# Designing a nanobody against a Thiothrix DUF3124 protein

The target is a DUF3124 domain-containing protein from Thiothrix, possibly a single domain of it: MKNNKRFALIFATWLASLPVQAETTRLDDSASVRSVVEASSVSDEQGVPLADSYDARFMVLKFGSVQYRLATAAYKGQTAKIYYVIPAVIEGLQNPNALTVNWKGNSLFAEGEGHAGDRKLVWSGTVTEDWMQDEVELEMQVELAQLRLREGQRFGFESYFEIETNE

The starting nanobody, numbered sequentially like the target, is: QVQLVESGGGLVQAGGSLRLSCAASGRSDNALWMGWFRQAPGKEREFVAVVFDFIDLTDYAHSVKGRFTISRDNAKNTVYLQMNSLKPEDTAVYYCAVRFVDEEVGLKTYWGQGTQVTVSS

Backbone model:
């Protein structure tokens, strides 16, 4: 005599309701014309050439139009935010607020300003393109008294972009 | 105390060349800029050329662009002005200048005593 016991296997799929988290990733900007931007002019806060300014408190570095080209194909169809990020630590800068970066996009990126360590929203929407591009008018203002440069030390930094998505 | 010593001035015929030198001593930190200025008789001192070594940038007065070249010897705290295709209008006393961040007074510019450049026609 064989006992036919039917065991109903109930697979309780524990679909744990995972919290929806924004994912923040550094965008690939390697196709941009320059990721490190060189100044084309240096003036005081009133536009006088810096060497000819006897009472300058700030230097203004003008970079002109800088082309950015961001690789966005991986995010197509997603709602996202794109941020322009200024590094928090810049060698030779004593106070983050002593640096002000001003940018103005031509077509895509919102204009803005920020200090060292700032992360500023420049675009929000649904990603529809493989590449997101803009020409950005770029300017930096530095409070001269807040620079401490050792002999031979160069002053520079590299801003970058981050993308934030909901998954 | 920073001291600046210029050399290389003199008398030269129009179309000739001179090389000015300026040696800086007395500080070990980086200058914001080093440069050259000039003053002709009866005129105000005017900018000639500058180097911002910490950002690898040079600049020139429009009147000397293409004829004068500023350069720096990083090992010797020395700045040079190569002056080519000299004109009588370039006749002036040439001053070296340097500007530092100064913890007592904020920013400070130091001047050389000047070197005479005379360009005869």

Every structure and every effect on binding described here is computed by a predictive model, not measured.

1. Q: What happens when the starting design, the first baseline, takes the CDR1 swaps Asn30→Val and Leu32→Tyr? A: Predicted affinity is lower, and the baseline stays. Asn30 hydrogen-bonds to the backbone of target Leu149 and Gln153, whereas valine, in a shifted pose, simply rests against target Arg150. Tyr32 meets target Leu144 as leucine does. The lost bonds are a plausible cause, but either swap could be responsible.

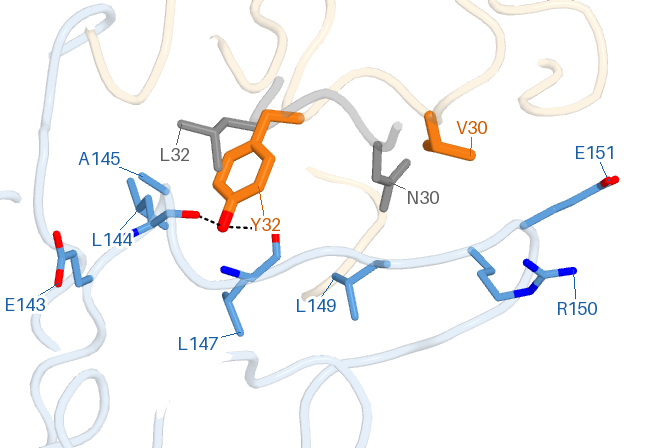
Asn30→Val and Leu32→Tyr near target Leu144, Leu149 and Arg150, with the old binder overlaid on the new pose, old side chains gray, new ones orange and target residues blue. Here and below, any dashes link polar atoms that lie close in one sampled model; the discussion ignores those that don't recur across predictions.

2. Q: How does Val50→Asn in CDR2 fare? A: This candidate is expected to be a weaker binder and is dropped. Valine sits against target Ala51, which asparagine only grazes. A polar amide is probably a poor partner for alanine's methyl group.

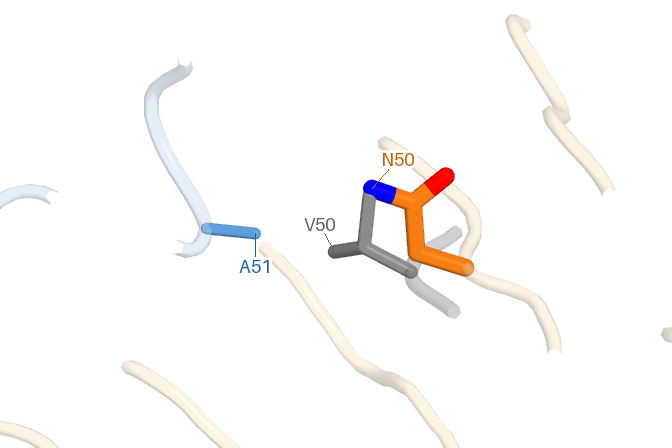
Val50→Asn beside target Ala51.

3. Q: What comes of pairing Phe54→Lys in CDR2 with Arg99→Lys in CDR3? A: The pair is predicted to be damaging and is discarded. In the baseline, Phe54 lies against target Met59, Leu149 and Phe155, while Arg99 hydrogen-bonds to the backbone of target Ser53 and Tyr54. The candidate cannot be placed reliably, so its contacts are unknown. Putting a charge in that oily patch may be costly, though the swaps are not tested separately.

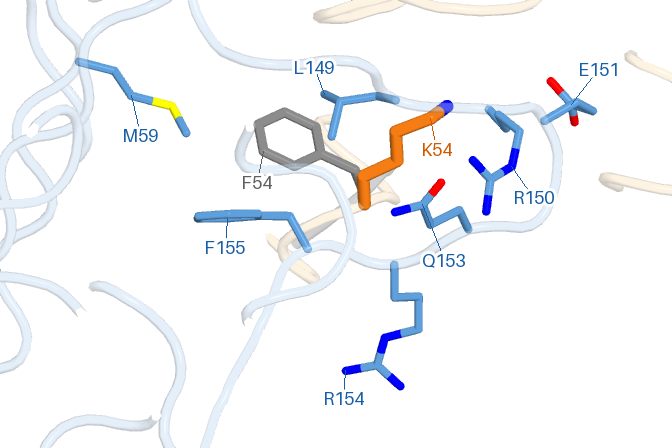
Phe54→Lys with target Met59, Leu149 and Phe155.

4. Q: What does Leu32→Phe do on its own? A: It is predicted to destabilize the complex severely, so leucine stays. Leu32 touches target Leu144, but with phenylalanine the model finds no trustworthy arrangement. A rigid ring may fit poorly here, although Tyr32 keeps that contact in candidate 1, so bulk alone is an incomplete explanation.

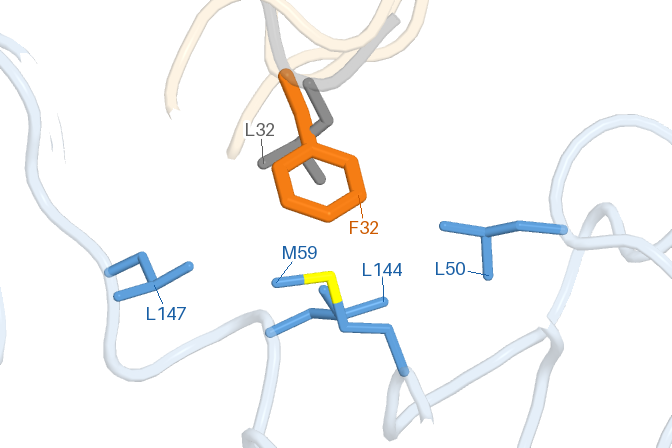
Leu32→Phe among target Leu50, Met59, Leu144 and Leu147.

5. Q: Where do Trp33→Phe in CDR1 and Asp56→Gly in CDR2 lead? A: Predicted affinity is higher, and this becomes the baseline. Phe33 only brushes target Ala51, where tryptophan makes firm contact, and glycine gives up the salt bridge to target Arg154. Nearby, binder Phe52 gains target Ala51, Phe54 gains Leu147 and Ile55 gains Met59, while some other contacts lapse. Smaller residues may let CDR2 settle differently, but neither swap can take sole credit.

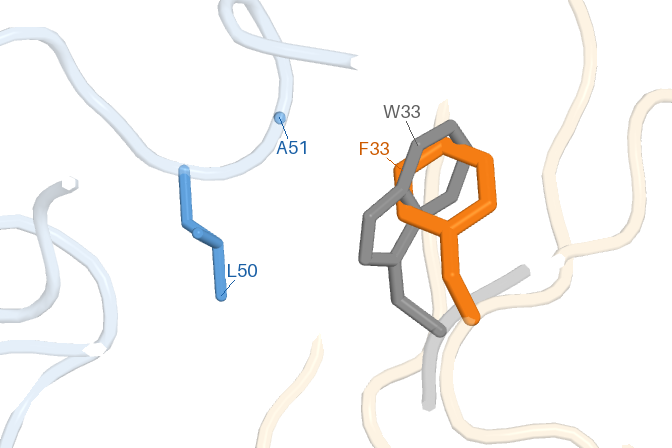
Trp33→Phe next to target Leu50 and Ala51.

6. Q: What is the effect of Val105→Thr in CDR3? A: It is predicted to be tolerated, without enough change to replace the baseline. Valine has no consistent partner, and the similarly sized threonine only skims target Ala56 and Arg57. The added hydroxyl apparently has little to do at this edge.

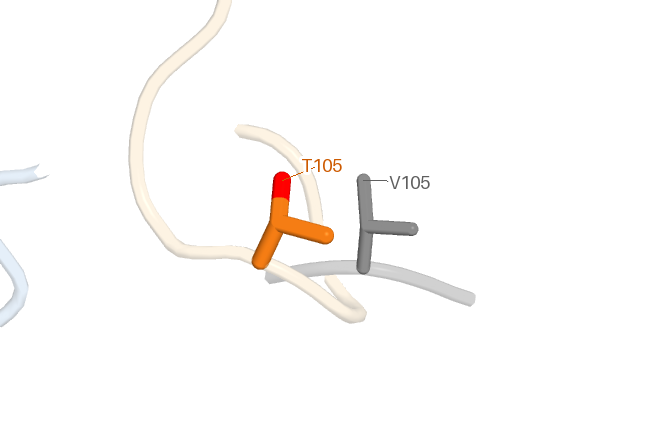
Val105→Thr, with no target residue close enough to be drawn.

7. Q: How does the complex respond to Val101→Leu in CDR3? A: The swap is predicted to diminish binding and is not kept. Valine contacts target Ala145, while leucine meets Leu144 instead. Binder Phe54 trades target Leu147 for Phe155, and Ile55 loses Met59. The longer side chain may nudge the binder out of its earlier fit.

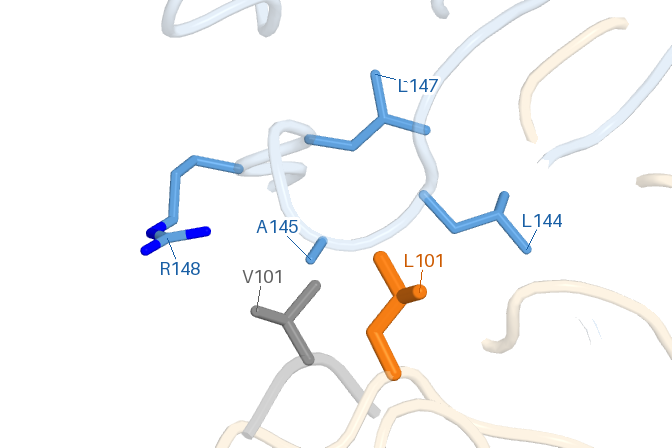
Val101→Leu near target Leu144, Ala145 and Leu147.

8. Q: And what about Val101→Ala? A: This candidate is expected to be a stronger binder and takes over as the baseline. Alanine lies against target Leu147 rather than Ala145. CDR1 adjusts too: Ser28 hydrogen-bonds to target Glu151, and Asn30 bonds to the backbone of target Leu147 in place of Gln153. Taken with the leucine result, this suggests that a small side chain seats best here.

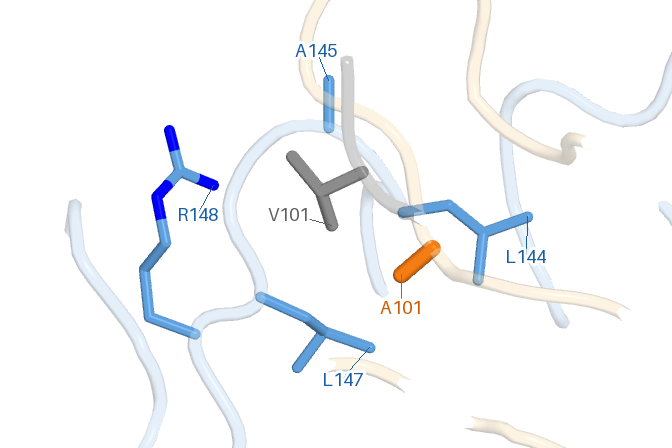
Val101→Ala near target Leu144, Ala145 and Leu147.

9. Q: What follows from Leu57→Ser in CDR2 together with Val105→Thr? A: The combination is predicted to destabilize the complex, leaving the baseline in place. Leu57 rests on target Ser41, in a strand, while the shorter serine holds no lasting contact. Position 105 remains marginal. Since Val105→Thr alone is neutral on an earlier baseline, losing the leucine is the likelier cause.

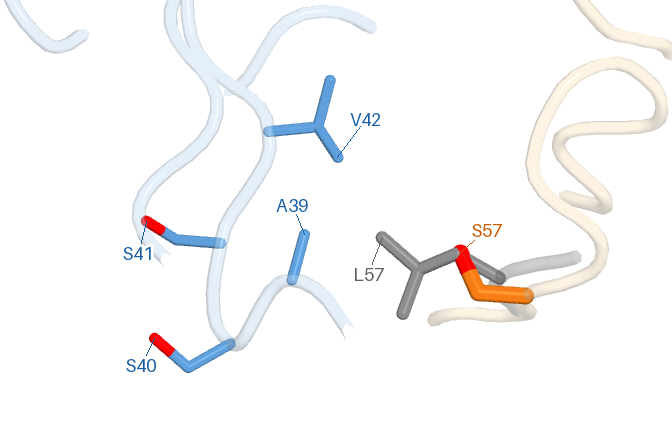
Leu57→Ser beside target Ser40, Ser41 and Val42.

10. Q: What does Phe52→Leu in CDR2 bring? A: Predicted affinity is lower, so phenylalanine is retained. Its ring spans target Val42 and Leu50, but leucine reaches only Leu50. The binder's Ser28 also loses target Glu151. Being hydrophobic seems insufficient here, as the ring's reach probably matters too.

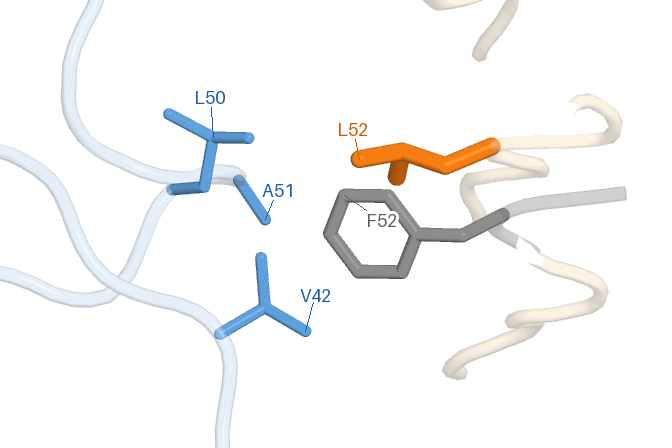
Phe52→Leu with target Val42, Leu50 and Ala51.

11. Q: How does Ser28→Thr in CDR1 turn out? A: Predicted affinity is essentially unchanged, and the baseline keeps serine. Threonine still touches target Glu151 but lacks serine's hydrogen bond to it. That bond seems to contribute little.

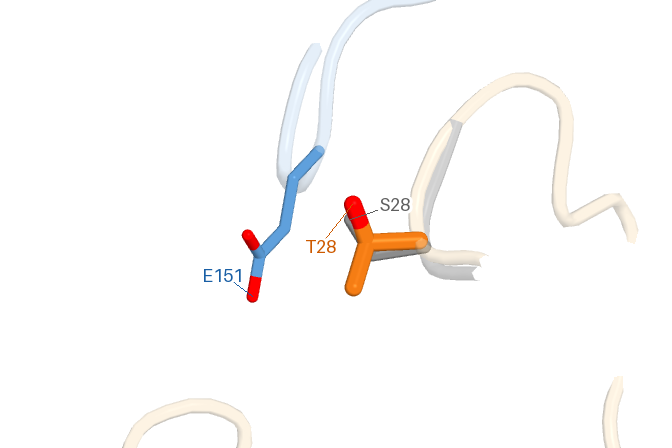
Ser28→Thr beside target Glu151.

12. Q: What happens with Arg99→Gly in CDR3? A: The swap is predicted to boost binding, giving a new baseline. Arginine hydrogen-bonds to the backbone of target Leu50, Ala51 and Ser53 and leans on Tyr54, while glycine makes no regular contact. Elsewhere, binder Phe37 gains target Ala51, Ile55 gains Phe155 and Ala101 gains Leu144, though Phe33 loses Leu50 and Phe47 loses Ala51. Removing a long, charged side chain may allow nonpolar packing worth more than its hydrogen bonds.

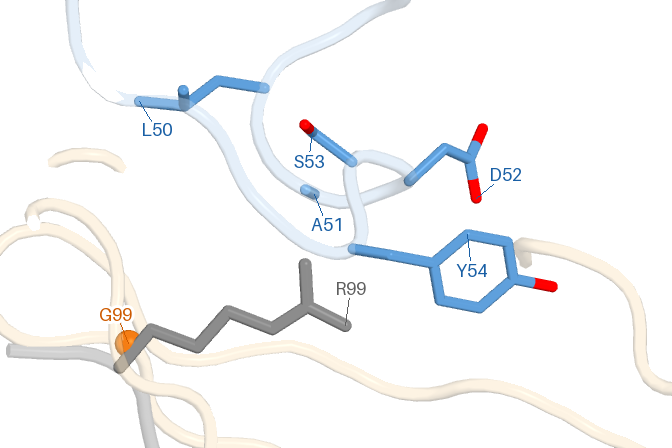
Arg99→Gly alongside target Leu50, Ala51, Ser53 and Tyr54.

13. Q: How do Ala31→Trp in CDR1 and Gly106→Val in CDR3 fare together? A: They are predicted to diminish binding, and neither is carried forward. Tryptophan merely grazes target Leu149, as alanine does. Gly106 lies lightly against target Ala56, Arg57, Leu144 and Ala145, but valine brushes only Ala56, and binder Ala101 loses target Leu147. The extra bulk may displace CDR3, though the swaps' shares are unknown.

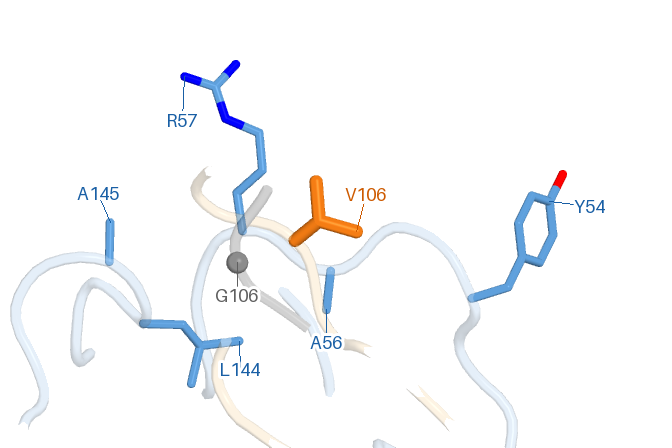
Gly106→Val near target Ala56, Arg57, Leu144 and Ala145.

14. Q: What does Val105→Thr do on the present baseline? A: It is predicted to be tolerated, with no real gain, so valine remains. Both residues only skim target Ala56 and Arg57. Binder Ile55 loses target Phe155 at no evident cost.

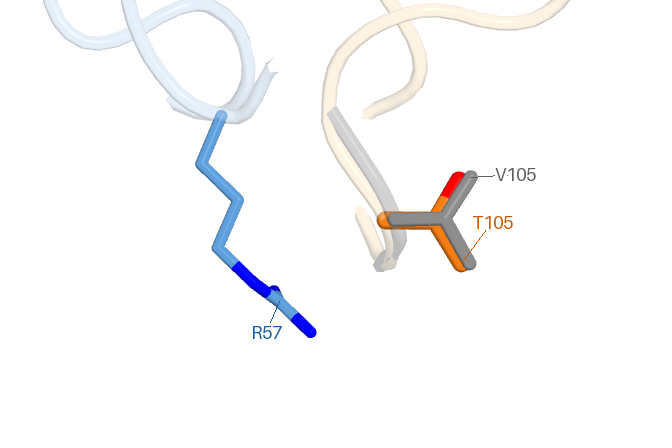
Val105→Thr near target Arg57.

15. Q: What is the result of Asp53→Asn in CDR2? A: Predicted binding holds about level, and the baseline is unchanged. Asp53 has a hydrogen bond involving backbone with target Arg154, whereas asparagine has no stable partner. Binder Ile55 picks up a similar bond to that arginine, which may compensate.

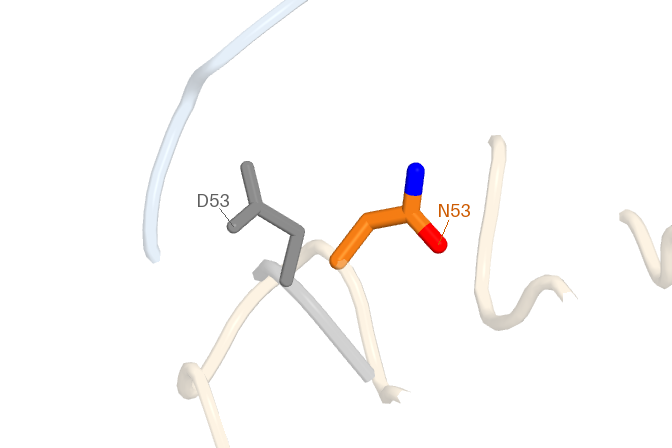
Asp53→Asn, with no target residue near enough to be shown.

16. Q: And if the charge is reversed, with Asp53→Lys? A: This too is predicted to be tolerated, and it is not adopted. Lysine makes no persistent contact, and binder Ile55 again takes over the bond to target Arg154. With acidic, neutral and basic residues faring alike, charge here appears unimportant.

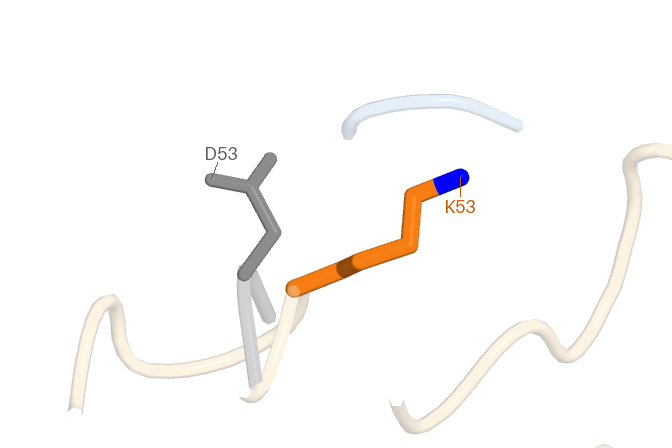
Asp53→Lys, with no target residue within drawing range.

17. Q: What comes of Leu32→Met in CDR1 with Val50→Phe in CDR2? A: The candidate is expected to be a far weaker binder and is set aside. In the baseline, Leu32 lightly touches target Leu50, Leu144, Leu147 and Leu149, and Val50 sits on target Ala51. No dependable structure emerges for the pair, so the cause is uncertain, although a ring could crowd Ala51.

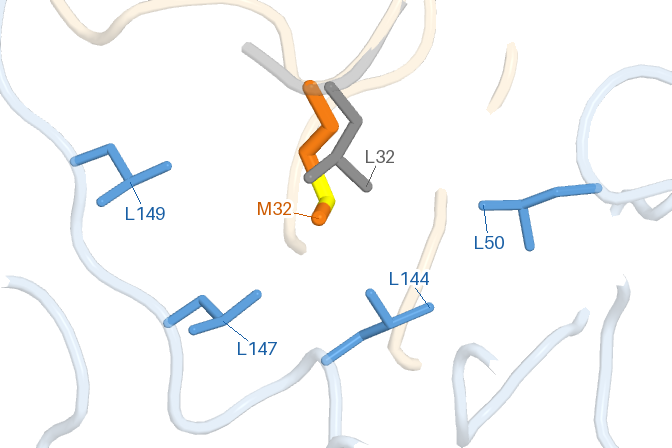
Leu32→Met among target Leu50, Leu144, Leu147 and Leu149.

18. Q: How does the binder do with Asn30→Ser in CDR1 and Ala101→Gln in CDR3? A: Predicted affinity is lower, and the baseline stands. Asn30 hydrogen-bonds to the backbone of target Leu147 and Leu149, while serine barely reaches target Glu151. Glutamine replaces alanine's nonpolar contacts with bonds to the backbone of target Leu144, Ala145 and Leu147, and binder Leu57 loses target Ser40 and Ser41. The new bonds apparently do not offset the losses, though neither swap is isolated.

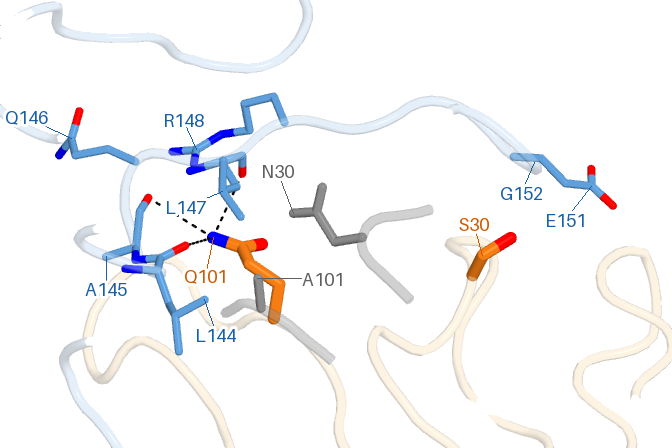
Asn30→Ser and Ala101→Gln with target Leu144, Ala145, Leu147 and Glu151.

The best design overall is candidate 12, which carries Trp33→Phe, Asp56→Gly, Arg99→Gly and Val101→Ala. It has a confidently modelled interface and is expected to be a much stronger binder than the start.

Its sequence is: QVQLVESGGGLVQAGGSLRLSCAASGRSDNALFMGWFRQAPGKEREFVAVVFDFIGLTDYAHSVKGRFTISRDNAKNTVYLQMNSLKPEDTAVYYCAVGFADEEVGLKTYWGQGTQVTVSS

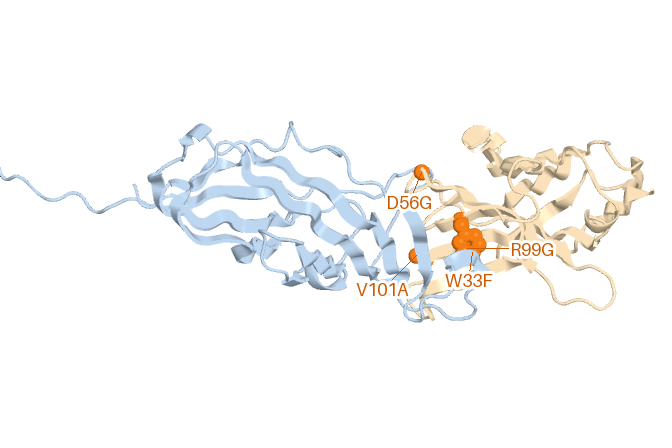
The whole final complex, with the target pale blue, the binder pale orange and side chains that differ from the start as orange spheres.

What does this target want from a binder? The predictions favor a largely nonpolar surface supported by backbone hydrogen bonds. On the binder, aromatic Phe52 spans target Val42 and Leu50, and Phe54 covers target Met59, Leu149 and Phe155. Val50, Phe33 and Phe37 surround target Ala51, while Leu57 and Leu107 lie against target Ser41 and Ala56, respectively. Polar contacts include Asn30's bonds to the backbone of target Leu147 and Leu149, and Glu103's salt bridge to target Arg148, although Glu103 and Leu107 are never varied.

The predictions also favor small residues in CDR3, with glycine at binder position 99 and alanine at 101, and they prefer Phe33 and Gly56 as a pair. Positions 28, 53 and 105 accept the alternatives tried. They disfavor phenylalanine at 32, asparagine at 50, and leucine at 52 or 101. Paired swaps suggest, less firmly, avoiding a charge at 54, replacement of Asn30 or Leu57, and added bulk at 31 or 106. Throughout, good fit appears to count for more than any single hydrogen bond or salt bridge.